The target was a Streptomyces protein of the peptidase inhibitor I36 family. Its binding site spanned several strands and loops, mixed charged with aromatic side chains, and included the end of the chain.

Target sequence: MNAKRILLAATALAAVTITTAPTAQATPAPQRTSAAEPAPTTAHATGILHLWEETGYQSWCADYDGHSSDWGDCRNKVSSLHNNGYPGNLDDVYVYWGRNHSGARRGIYNGVAISNLYDWRYENAGSGANERLDNNIASHRWVNLP

Starting binder, an antibody Fv: VH: QVQLKQSDAELVKPGASVKISCKASGYTFTDGKMHWVKQKPEQGLDWIGYIIPLNGYAKYNEKFKDKVTLTADKSSSTASMHLNSLTSEDSAVYFCKRYDAYYFYWGQGTTLTVSS VL: DILMTQSHKFMSTSVGDRVSITCKASQDVDKELAWYQQKPGRSPKVLIYSASIRATGVPDRFTGSGSGTDFTLTISNVQSEDLTDYFCQQWENGPQTFGVGTKLELK

Predicted complex (target, then binder):
């Protein structure tokens, strides 16, 4: 099983004369709900990095099955997350302070669920070094942590 | 305090099998991965693979996939490495190790000597 | 597999000196690199991770620098306890791989 997702929905405009439909990224619509979602379970891998705007896995924001250079509407709003990637190659995650995998970063092992990102901090290098992760994440990539 | 306590040194004959264990304490054993590393005398280290104790998934370096089997027992917080069909090339110190984003933890090492 | 090369197997130095130990990756490993110290009969001890971050409890005379393919561990004001083995490790891609080490000896 491979937890890797590499899909970024992106479109470049070609120099060619036919450009018709806007590139539609299959972006999970952010869902804002006051109801608490059930706590995530690690007994059932989904291949997904799950993001919530509130602590305790509440107020779902987005699901990612690949890398993301920009969390978009979830940027700097996520307070809990779950690396529910499929075990295997590239099943761990670096989250980044800045877009495009820039600035300080923090590794999150496969299967790890974080109910309060305030308790976690970036590594001590780059823009955002040592800052808390809560409401402070802009991008991620799937990696192999050490 | 996080601690990785490995089983005692082993002296075995060629062709035998051996189990090296790594008992974890001071953290939730099912969080993250347990890695294994081989160090031969006068040589660098070779990464063997890892196990995810939560679900038992193991990933192996191709060099070791036919030599090694990794297991984890959640009830005892113990990861184990099984080596089969031992030869003198398997004589080494074997380490378990863990990274938790703040620290790199290594077991004390288990010396395996394969000798006729 | 990404080959990690330490060009000097041995380096001679004196107490109080500054020494730099190098590690070169055969492919770009970004910042996914650690430096270890290992004394005979002991487990490796991480000094530097993510190329430049000093691990907790490591004296500030140890510094790491570089990214991509060229990395350096610098030891300022070498102490007698520093006269031991040092090696690098990458985890960016493929199997994790290690340098074969550089032994720091008394001149």
């Amino acid at each position: 099983m491979n937890a890797k997702r590499i899909l970024l929905a992106a479109t470049a405009l070609a120099a060619v004369t036919i450009t018709t439909a806007p590139t539609a990224q299959a972006t999970p619509a952010p869902q804002r709900t006051s109801a608490a979602e059930p706590a995530p379970t690690t007994a059932h891998a989904t291949g997904i990095l799950h993001l919530w705007e509130e602590t305790g896995y509440q107020s779902w924001c987005a699901d990612y099955d690949g890398h993301s250079s920009d969390w978009g509407d979830c940027r700097n709003k996520v307070s809990s997350l779950h690396n529910n990637g499929y075990p295997g190659n590239l099943d761990d995650v670096y989250v980044y302070w800045g877009r495009n995998h820039s600035g300080a970063r923090r590794g999150i092992y496969n299967g790890v669920a974080i109910s309060n990102l305030y308790d976690w901090r970036y590594e001590n290098a780059g823009s955002g070094a040592n800052e808390r992760l809560d409401n402070n994440i802009a991008s991620h990539r799937w990696v192999n942590l050490p | 305090q996080v601690q990785l306590k490995q089983s005692d040194a082993e002296l075995v004959k060629p062709g035998a099998s051996v189990k090296i264990s790594c008992k974890a304490s001071g953290y939730t054993f099912t969080d993250g991965k347990m890695h294994w590393v081989k160090q031969k005398p006068e040589q660098g280290l070779d990464w063997i693979g890892y196990i995810i104790p939560l679900n038992g998934y193991a990933k192996y370096n191709e060099k070791f996939k036919d030599k090694v089997t990794l297991t984890a027992d959640k009830s005892s917080s113990t990861a184990s490495m099984h080596l089969n069909s031992l030869t003198s090339e398997d004589s080494a110190v074997y380490f378990c190790k863990r990274y938790d984003a703040y620290y790199f933890y290594w077991g004390q090492g288990t010396t395996l000597t394969v000798s006729s | 597999d990404i080959l990690m090369t330490q060009s000097h197997k041995f380096m001679s130095t004196s107490v109080g000196d500054r020494v730099s130990i190098t590690c070169k990756a055969s492919q770009d490993v970004d910042k996914e690199l650690a430096w270890y110290q290992q004394k005979p009969g002991r487990s490796p001890k991480v000094l530097i991770y993510s190329a430049s971050i000093r691990a907790t409890g490591v004296p500030d005379r140890f510094t790491g620098s570089g990214s991509g393919t060229d990395f350096t561990l610098t030891i300022s004001n070498v102490q007698s306890e520093d006269l031991t083995d040092y090696f690098c490790q990458q985890w960016e891609n493929g199997p994790q791989t290690f340098g074969v080490g550089t032994k720091l000896e008394l001149k």

Binder residues carry the prefix HC (heavy chain) or LC (light chain), unprefixed residues belong to the target, and numbering is sequential along each chain. All structures and effects on binding were a prediction model's estimates, presumably reasonable but never measured.

Round 1 combined HC Tyr99Phe with LC Ile53His. According to the prediction, this variant bound far worse than the starting design, which remained the running best. HC Tyr99, in CDR-H3, had hydrogen-bonded through its backbone to Tyr109 and rested against Tyr109 and Pro146. LC Ile53, in CDR-L2, had lain along Glu123, Asn124 and Ala125. The variant could not be placed reliably on the target, and the loss could not be assigned to either swap alone.

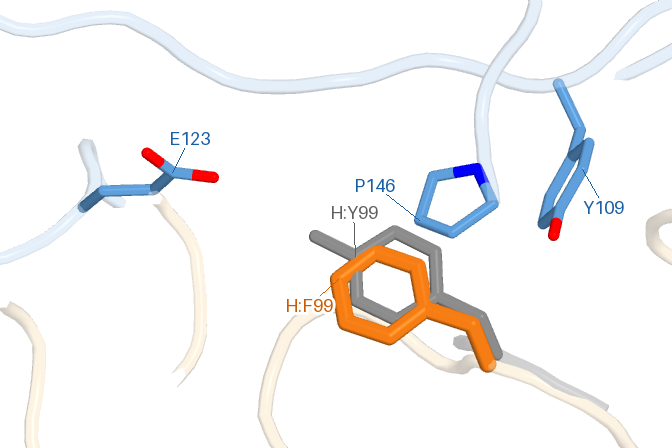
HC Tyr99Phe overlaid on the earlier pose near Tyr109, Glu123 and Pro146, with the old side chain gray, the new one orange and target residues blue. In every panel, a dashed line is a polar contact in that particular model; the description keeps to bonds found in a majority of the models.

Round 2 tested LC Ile53Asn, and the binder was predicted to roughly match the running best. The polar asparagine kept only the contact with Ala125, but the pose shifted and HC Asp100 gained a salt bridge to Arg106. Gains elsewhere may have offset the lost packing. The swap was not kept.

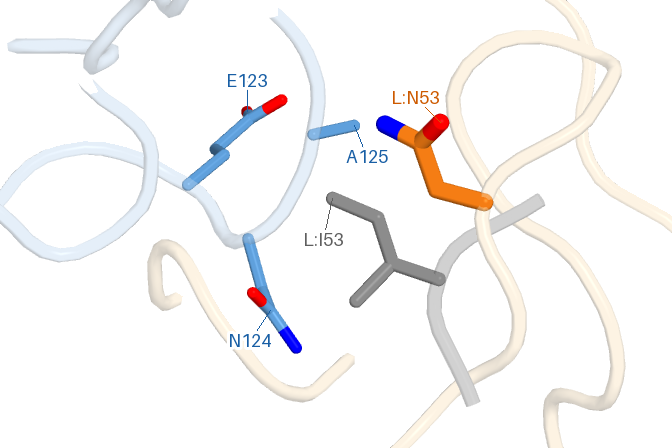
LC Ile53Asn beside Glu123, Asn124 and Ala125.

In round 3, the HC Tyr99Met variant looked like a far worse binder than the running best in the model. A flexible chain replaced the flat ring that had lain against Tyr109 and Pro146, and no dependable pose emerged. The ring's shape may have mattered, though there were no new contacts to confirm this.

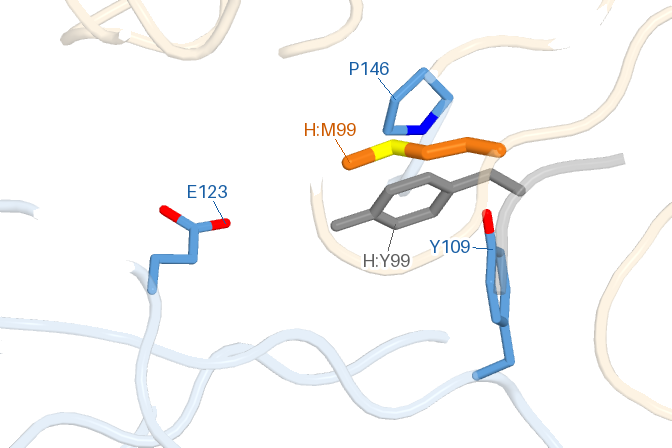
HC Tyr99Met with Tyr109, Glu123 and Pro146.

Round 4 introduced HC Tyr57Met, and predicted binding fell far below that of the running best. This CDR-H2 tyrosine had covered Pro87 and Gly88, whereas methionine reached only Pro87. Glycine leaves the backbone of a loop exposed, and a broad ring probably covered that surface better than a narrow chain could.

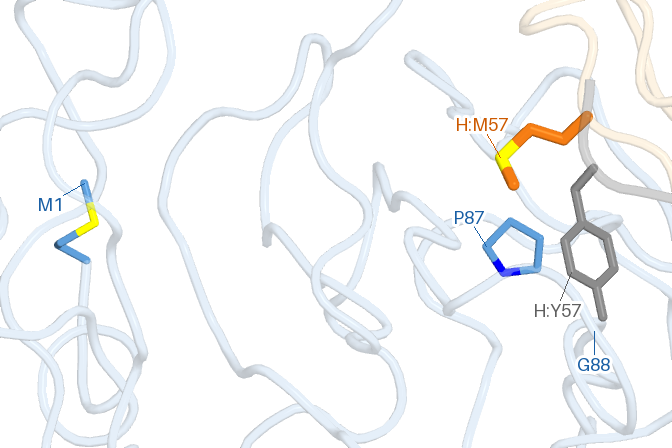
HC Tyr57Met near Pro87 and Gly88.

In round 5, the binder with HC Lys33Asp was computed to underperform the running best by a wide margin. HC Lys33, in CDR-H1, had formed salt bridges with Asp91 and Asp92 while leaning on Tyr109. The variant gave no trustworthy pose, but a short, negative side chain would presumably have turned that attraction into repulsion.

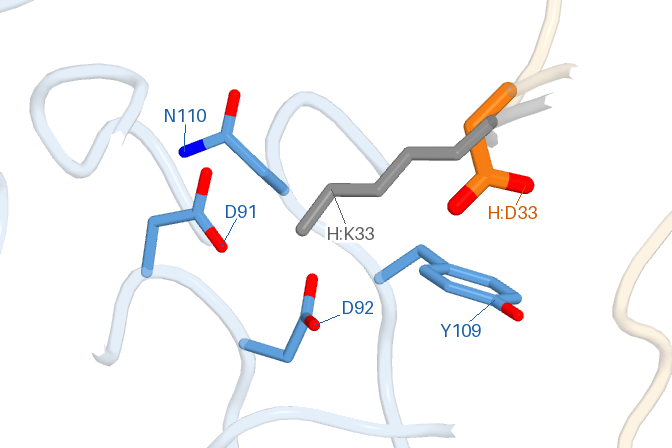
HC Lys33Asp overlaid on the earlier pose, with Asp91, Asp92, Tyr109 and Asn110.

Round 6 paired HC Ala101Phe with LC Asn93Ser, and the modelled variant looked like a better binder than the running best. In CDR-H3, HC Ala101 had touched only Arg106, while the phenylalanine also reached Gly107, Tyr109 and Leu145. LC position 93, in CDR-L3, made no lasting contact before or after. The pose shifted, costing HC Tyr99 its packing against Tyr109 and LC Gln96 its contact with Pro146. Burial of the larger ring was a plausible source of the gain, although neither swap was tested alone. Both were carried forward.

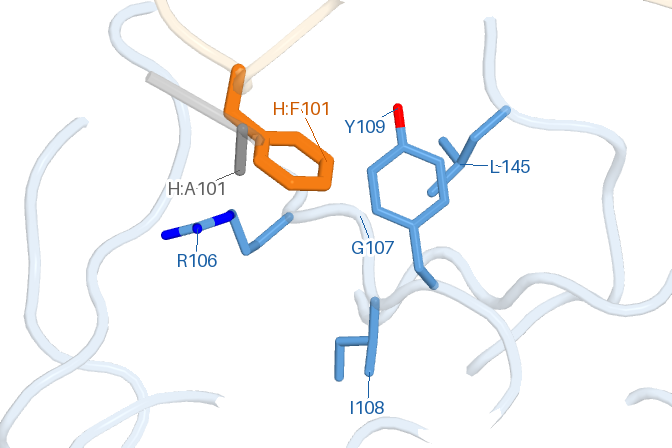
HC Ala101Phe among Arg106, Gly107, Tyr109 and Leu145.

Round 7 added LC Gly94Leu, which according to the prediction bound the target better than the running best. The CDR-L3 glycine had made no stable contact, but leucine settled against Asn144. As the pose adjusted, the backbone of LC Glu92 hydrogen-bonded to Asn144, and HC Tyr99 packed against Tyr109 and Leu145. Some contacts lapsed, including that of HC Phe101 with Leu145. Leucine probably helped by supplying surface near the target's tail, and perhaps by stiffening its own loop. This variant became the running best.

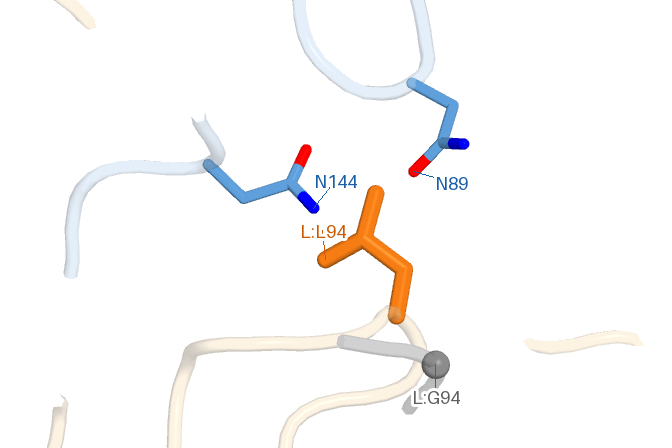
LC Gly94Leu with Asn89 and Asn144.

In round 8, the binder with HC Tyr99Lys was predicted to underperform the running best. Lysine still touched Pro146 but gave up the backbone hydrogen bond to Tyr109 and the packing against Tyr109 and Leu145. New contacts elsewhere, including a salt bridge from LC Asp30 to Arg105, did not make up the difference. As with methionine, a flexible chain seemed a poor substitute for the ring.

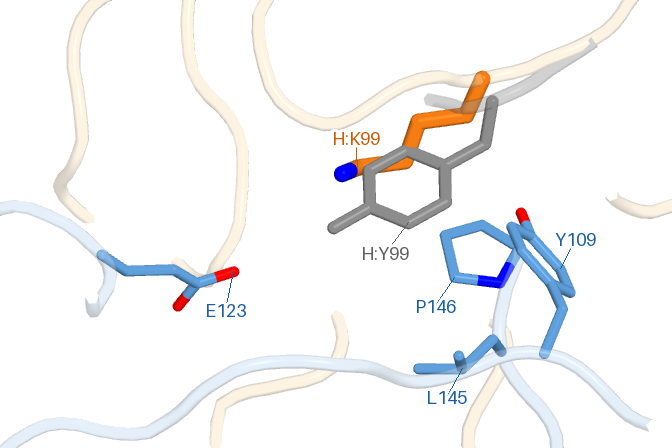
HC Tyr99Lys near Tyr109, Leu145 and Pro146.

Round 9 tested HC Tyr99Phe alone, and in the model it looked like neither a better nor a worse binder than the running best. Phenylalanine retained the backbone hydrogen bond to Tyr109 and the contact with Pro146, though it no longer packed against Tyr109 or Leu145. HC Phe101 took up Leu145 in the shifted pose. The ring therefore seemed to matter more than its hydroxyl. This cast suspicion on LC Ile53His in round 1, but the surrounding design had changed since then. Tyrosine was retained.

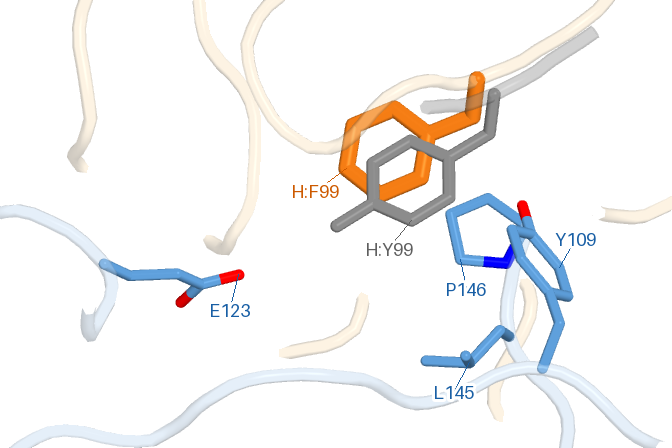
HC Tyr99Phe near Tyr109, Leu145 and Pro146.

Round 10 introduced HC Tyr57Arg, and the prediction had it binding far worse than the running best. Like methionine, arginine held Pro87 and lost Gly88. The pose also moved, and HC Tyr99 stopped packing against Tyr109 and Leu145. Since a neutral and a charged replacement had fared alike, the missing tyrosine was a likelier cause than the added charge.

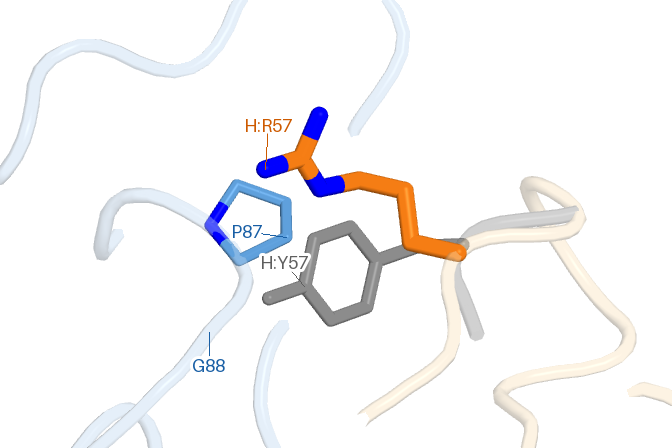
HC Tyr57Arg beside Pro87 and Gly88.

In round 11, the binder with HC Tyr102Glu was predicted to outbind the running best. This CDR-H3 tyrosine had only grazed Arg106, whereas glutamate formed a salt bridge with Arg121. In the new pose, HC Phe101 also leaned on Arg121, LC Asp30 paired with Arg105, and LC Trp91 hydrogen-bonded to Tyr94. An acid apparently suited this arginine-rich surface better than a little-used ring, and the swap was carried forward.

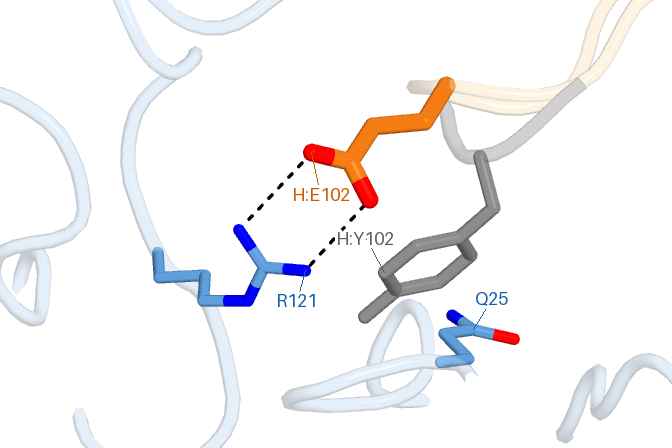
HC Tyr102Glu with Gln25 and Arg121, the earlier binder overlaid on the new pose.

In round 12, the modelled HC Tyr27His variant looked about as good a binder as the running best. Neither side chain at this CDR-H1 position engaged the target steadily. HC Tyr99 lost touch with Leu145 and LC Glu32 lost its hydrogen bond to Tyr94, at no evident cost. The swap was not adopted.

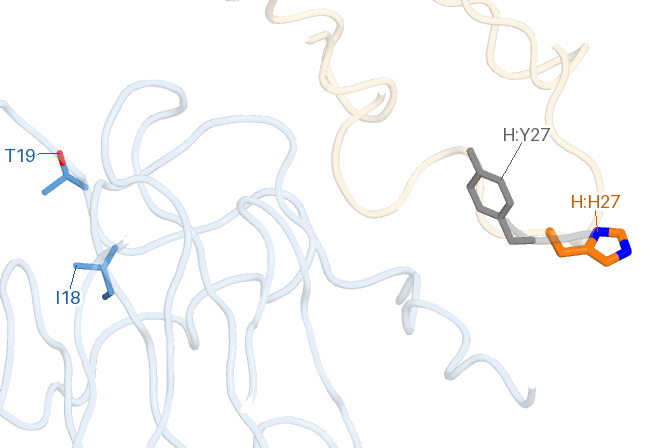
HC Tyr27His with Ile18 and Thr19.

Round 13 tested LC Ser50Arg, which by prediction bound much as the running best did. The CDR-L2 serine had hydrogen-bonded to Arg105 and Glu123. Arginine instead lay against Arg105, bringing like charges together. The pose shifted and the bridge from HC Glu102 to Arg121 disappeared, but HC Ile52 met Asn110, HC Leu54 met Gly111, and HC Tyr99 hydrogen-bonded to Glu123. These changes may have cancelled out, and serine stayed.

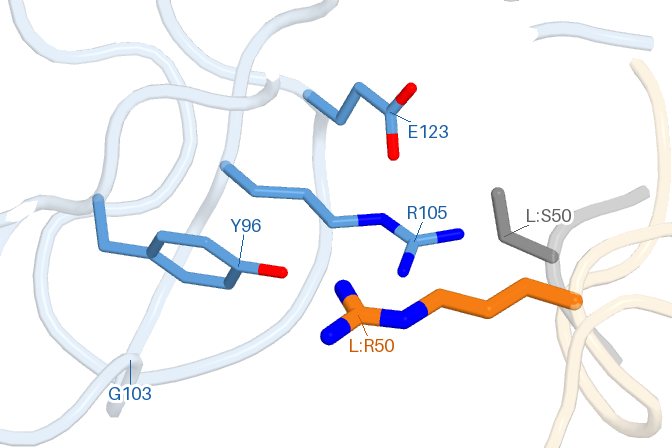
LC Ser50Arg near Tyr96, Arg105 and Glu123.

In round 14, the binder with LC Glu32Trp was computed to fall far short of the running best. This CDR-L1 glutamate had formed salt bridges with Arg105 and Arg141 and a hydrogen bond with Tyr94. Tryptophan merely rested against Tyr94 and Arg105, and the altered pose also separated LC Asp30 from Arg105 and HC Glu102 from Arg121. Because the bond to Tyr94 had vanished harmlessly in round 12, the lost charge pairing, perhaps compounded by bulk, was the likelier explanation.

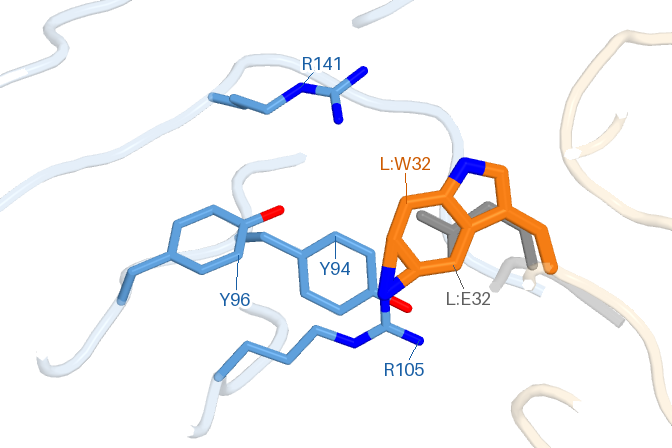
LC Glu32Trp among Tyr94, Tyr96, Arg105 and Arg141.

In round 15, the LC Thr56Arg variant looked neither stronger nor weaker than the running best in predicted binding. This CDR-L2 position had no persistent contact with either side chain in place, and the swap was dropped. The bridge from HC Glu102 to Arg121 again lapsed without penalty, suggesting that it did not by itself explain the gain in round 11.

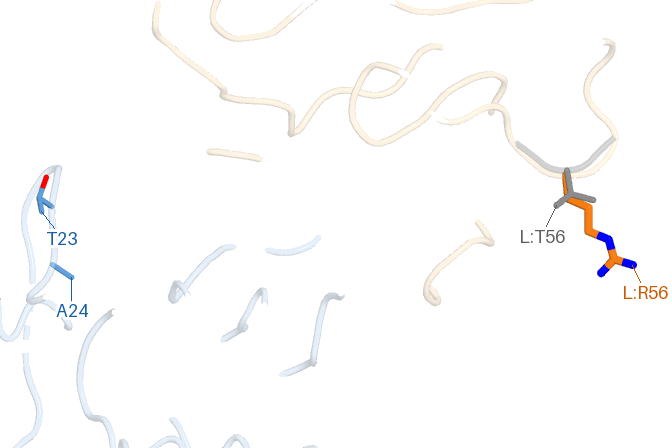
LC Thr56Arg with Thr23 and Ala24.

Round 16 introduced LC Glu92Ile, and according to the prediction it bound about as well as the running best. This CDR-L3 residue hydrogen-bonded to Asn144 through its backbone, which isoleucine did too, so the side chain probably mattered little. LC Asp30 lost its bridge to Arg105, and the running best was left unchanged.

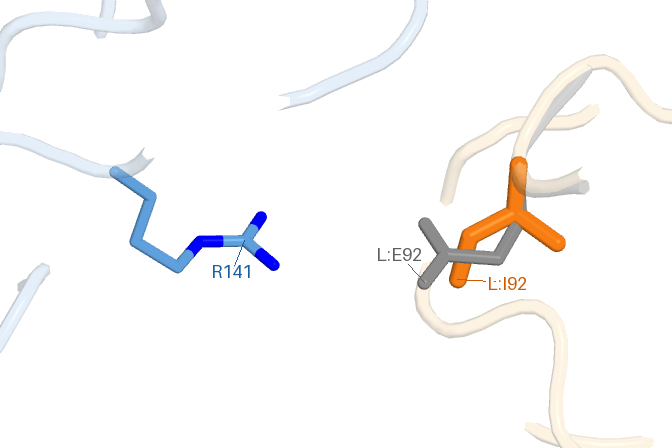
LC Glu92Ile near Arg141.

In round 17, the binder with LC Ser93Lys was expected to roughly match the running best. Serine and lysine alike only brushed Asn144. LC Lys31 drew away from Arg105, shedding both packing and a likely repulsion, and LC Glu32 lost its bond to Tyr94. With no clear net effect, serine was kept.

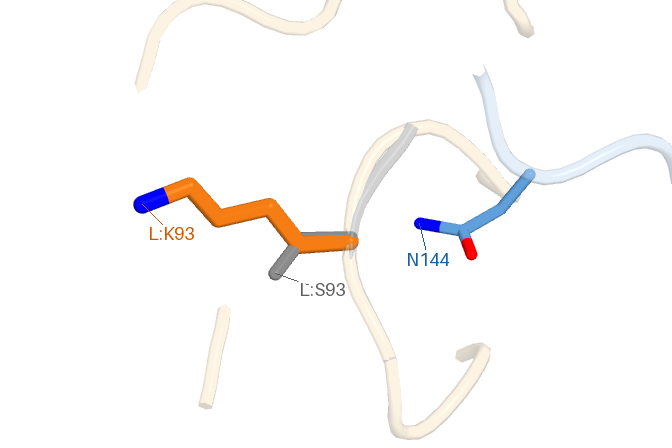
LC Ser93Lys beside Asn144.

The best design overall was that of round 11, carrying HC Ala101Phe, HC Tyr102Glu, LC Asn93Ser and LC Gly94Leu. It was predicted to bind far better than the starting design, and its interface was modelled with confidence.

Final sequence: VH: QVQLKQSDAELVKPGASVKISCKASGYTFTDGKMHWVKQKPEQGLDWIGYIIPLNGYAKYNEKFKDKVTLTADKSSSTASMHLNSLTSEDSAVYFCKRYDFEYFYWGQGTTLTVSS VL: DILMTQSHKFMSTSVGDRVSITCKASQDVDKELAWYQQKPGRSPKVLIYSASIRATGVPDRFTGSGSGTDFTLTISNVQSEDLTDYFCQQWESLPQTFGVGTKLELK

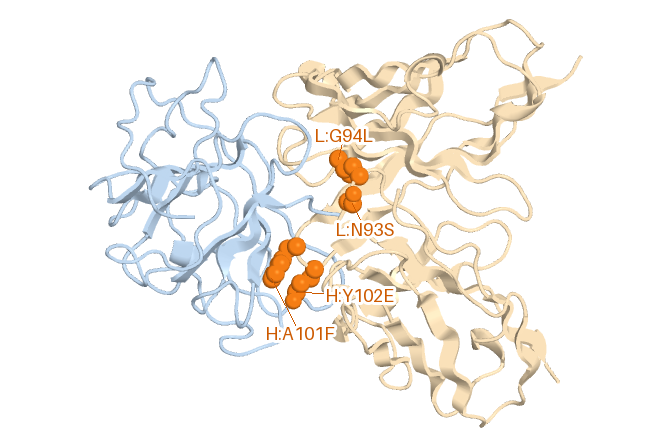
The final complex, with the target pale blue, the binder pale orange and the side chains that differ from the start as orange spheres.

Taken together, the predictions favored a binder that complemented the target's charges patch by patch. That meant a positive HC Lys33 against Asp91 and Asp92, an acidic LC Glu32 against Arg105 and Arg141, accompanied by LC Asp30, and another acid at HC position 102 near Arg121.

They also favored aromatic rings on the target's loops: tyrosine at HC position 57 over Pro87 and Gly88, and tyrosine or phenylalanine at HC position 99 by Tyr109 and Pro146. HC His35, HC Phe104 and LC Trp91 surrounded that terminal proline too, though they were never varied. Larger hydrophobic residues did well in place of small ones, with LC Leu94 against Asn144 and HC Phe101, introduced alongside LC Ser93, ending against Arg106, Arg121, Tyr122 and Glu123. Swaps at positions with little contact, or only backbone contact, often changed little. For predicted binding, the changes to avoid were flexible chains in place of the rings at HC positions 57 and 99, an acid at HC position 33, and a bulky neutral residue in place of LC Glu32.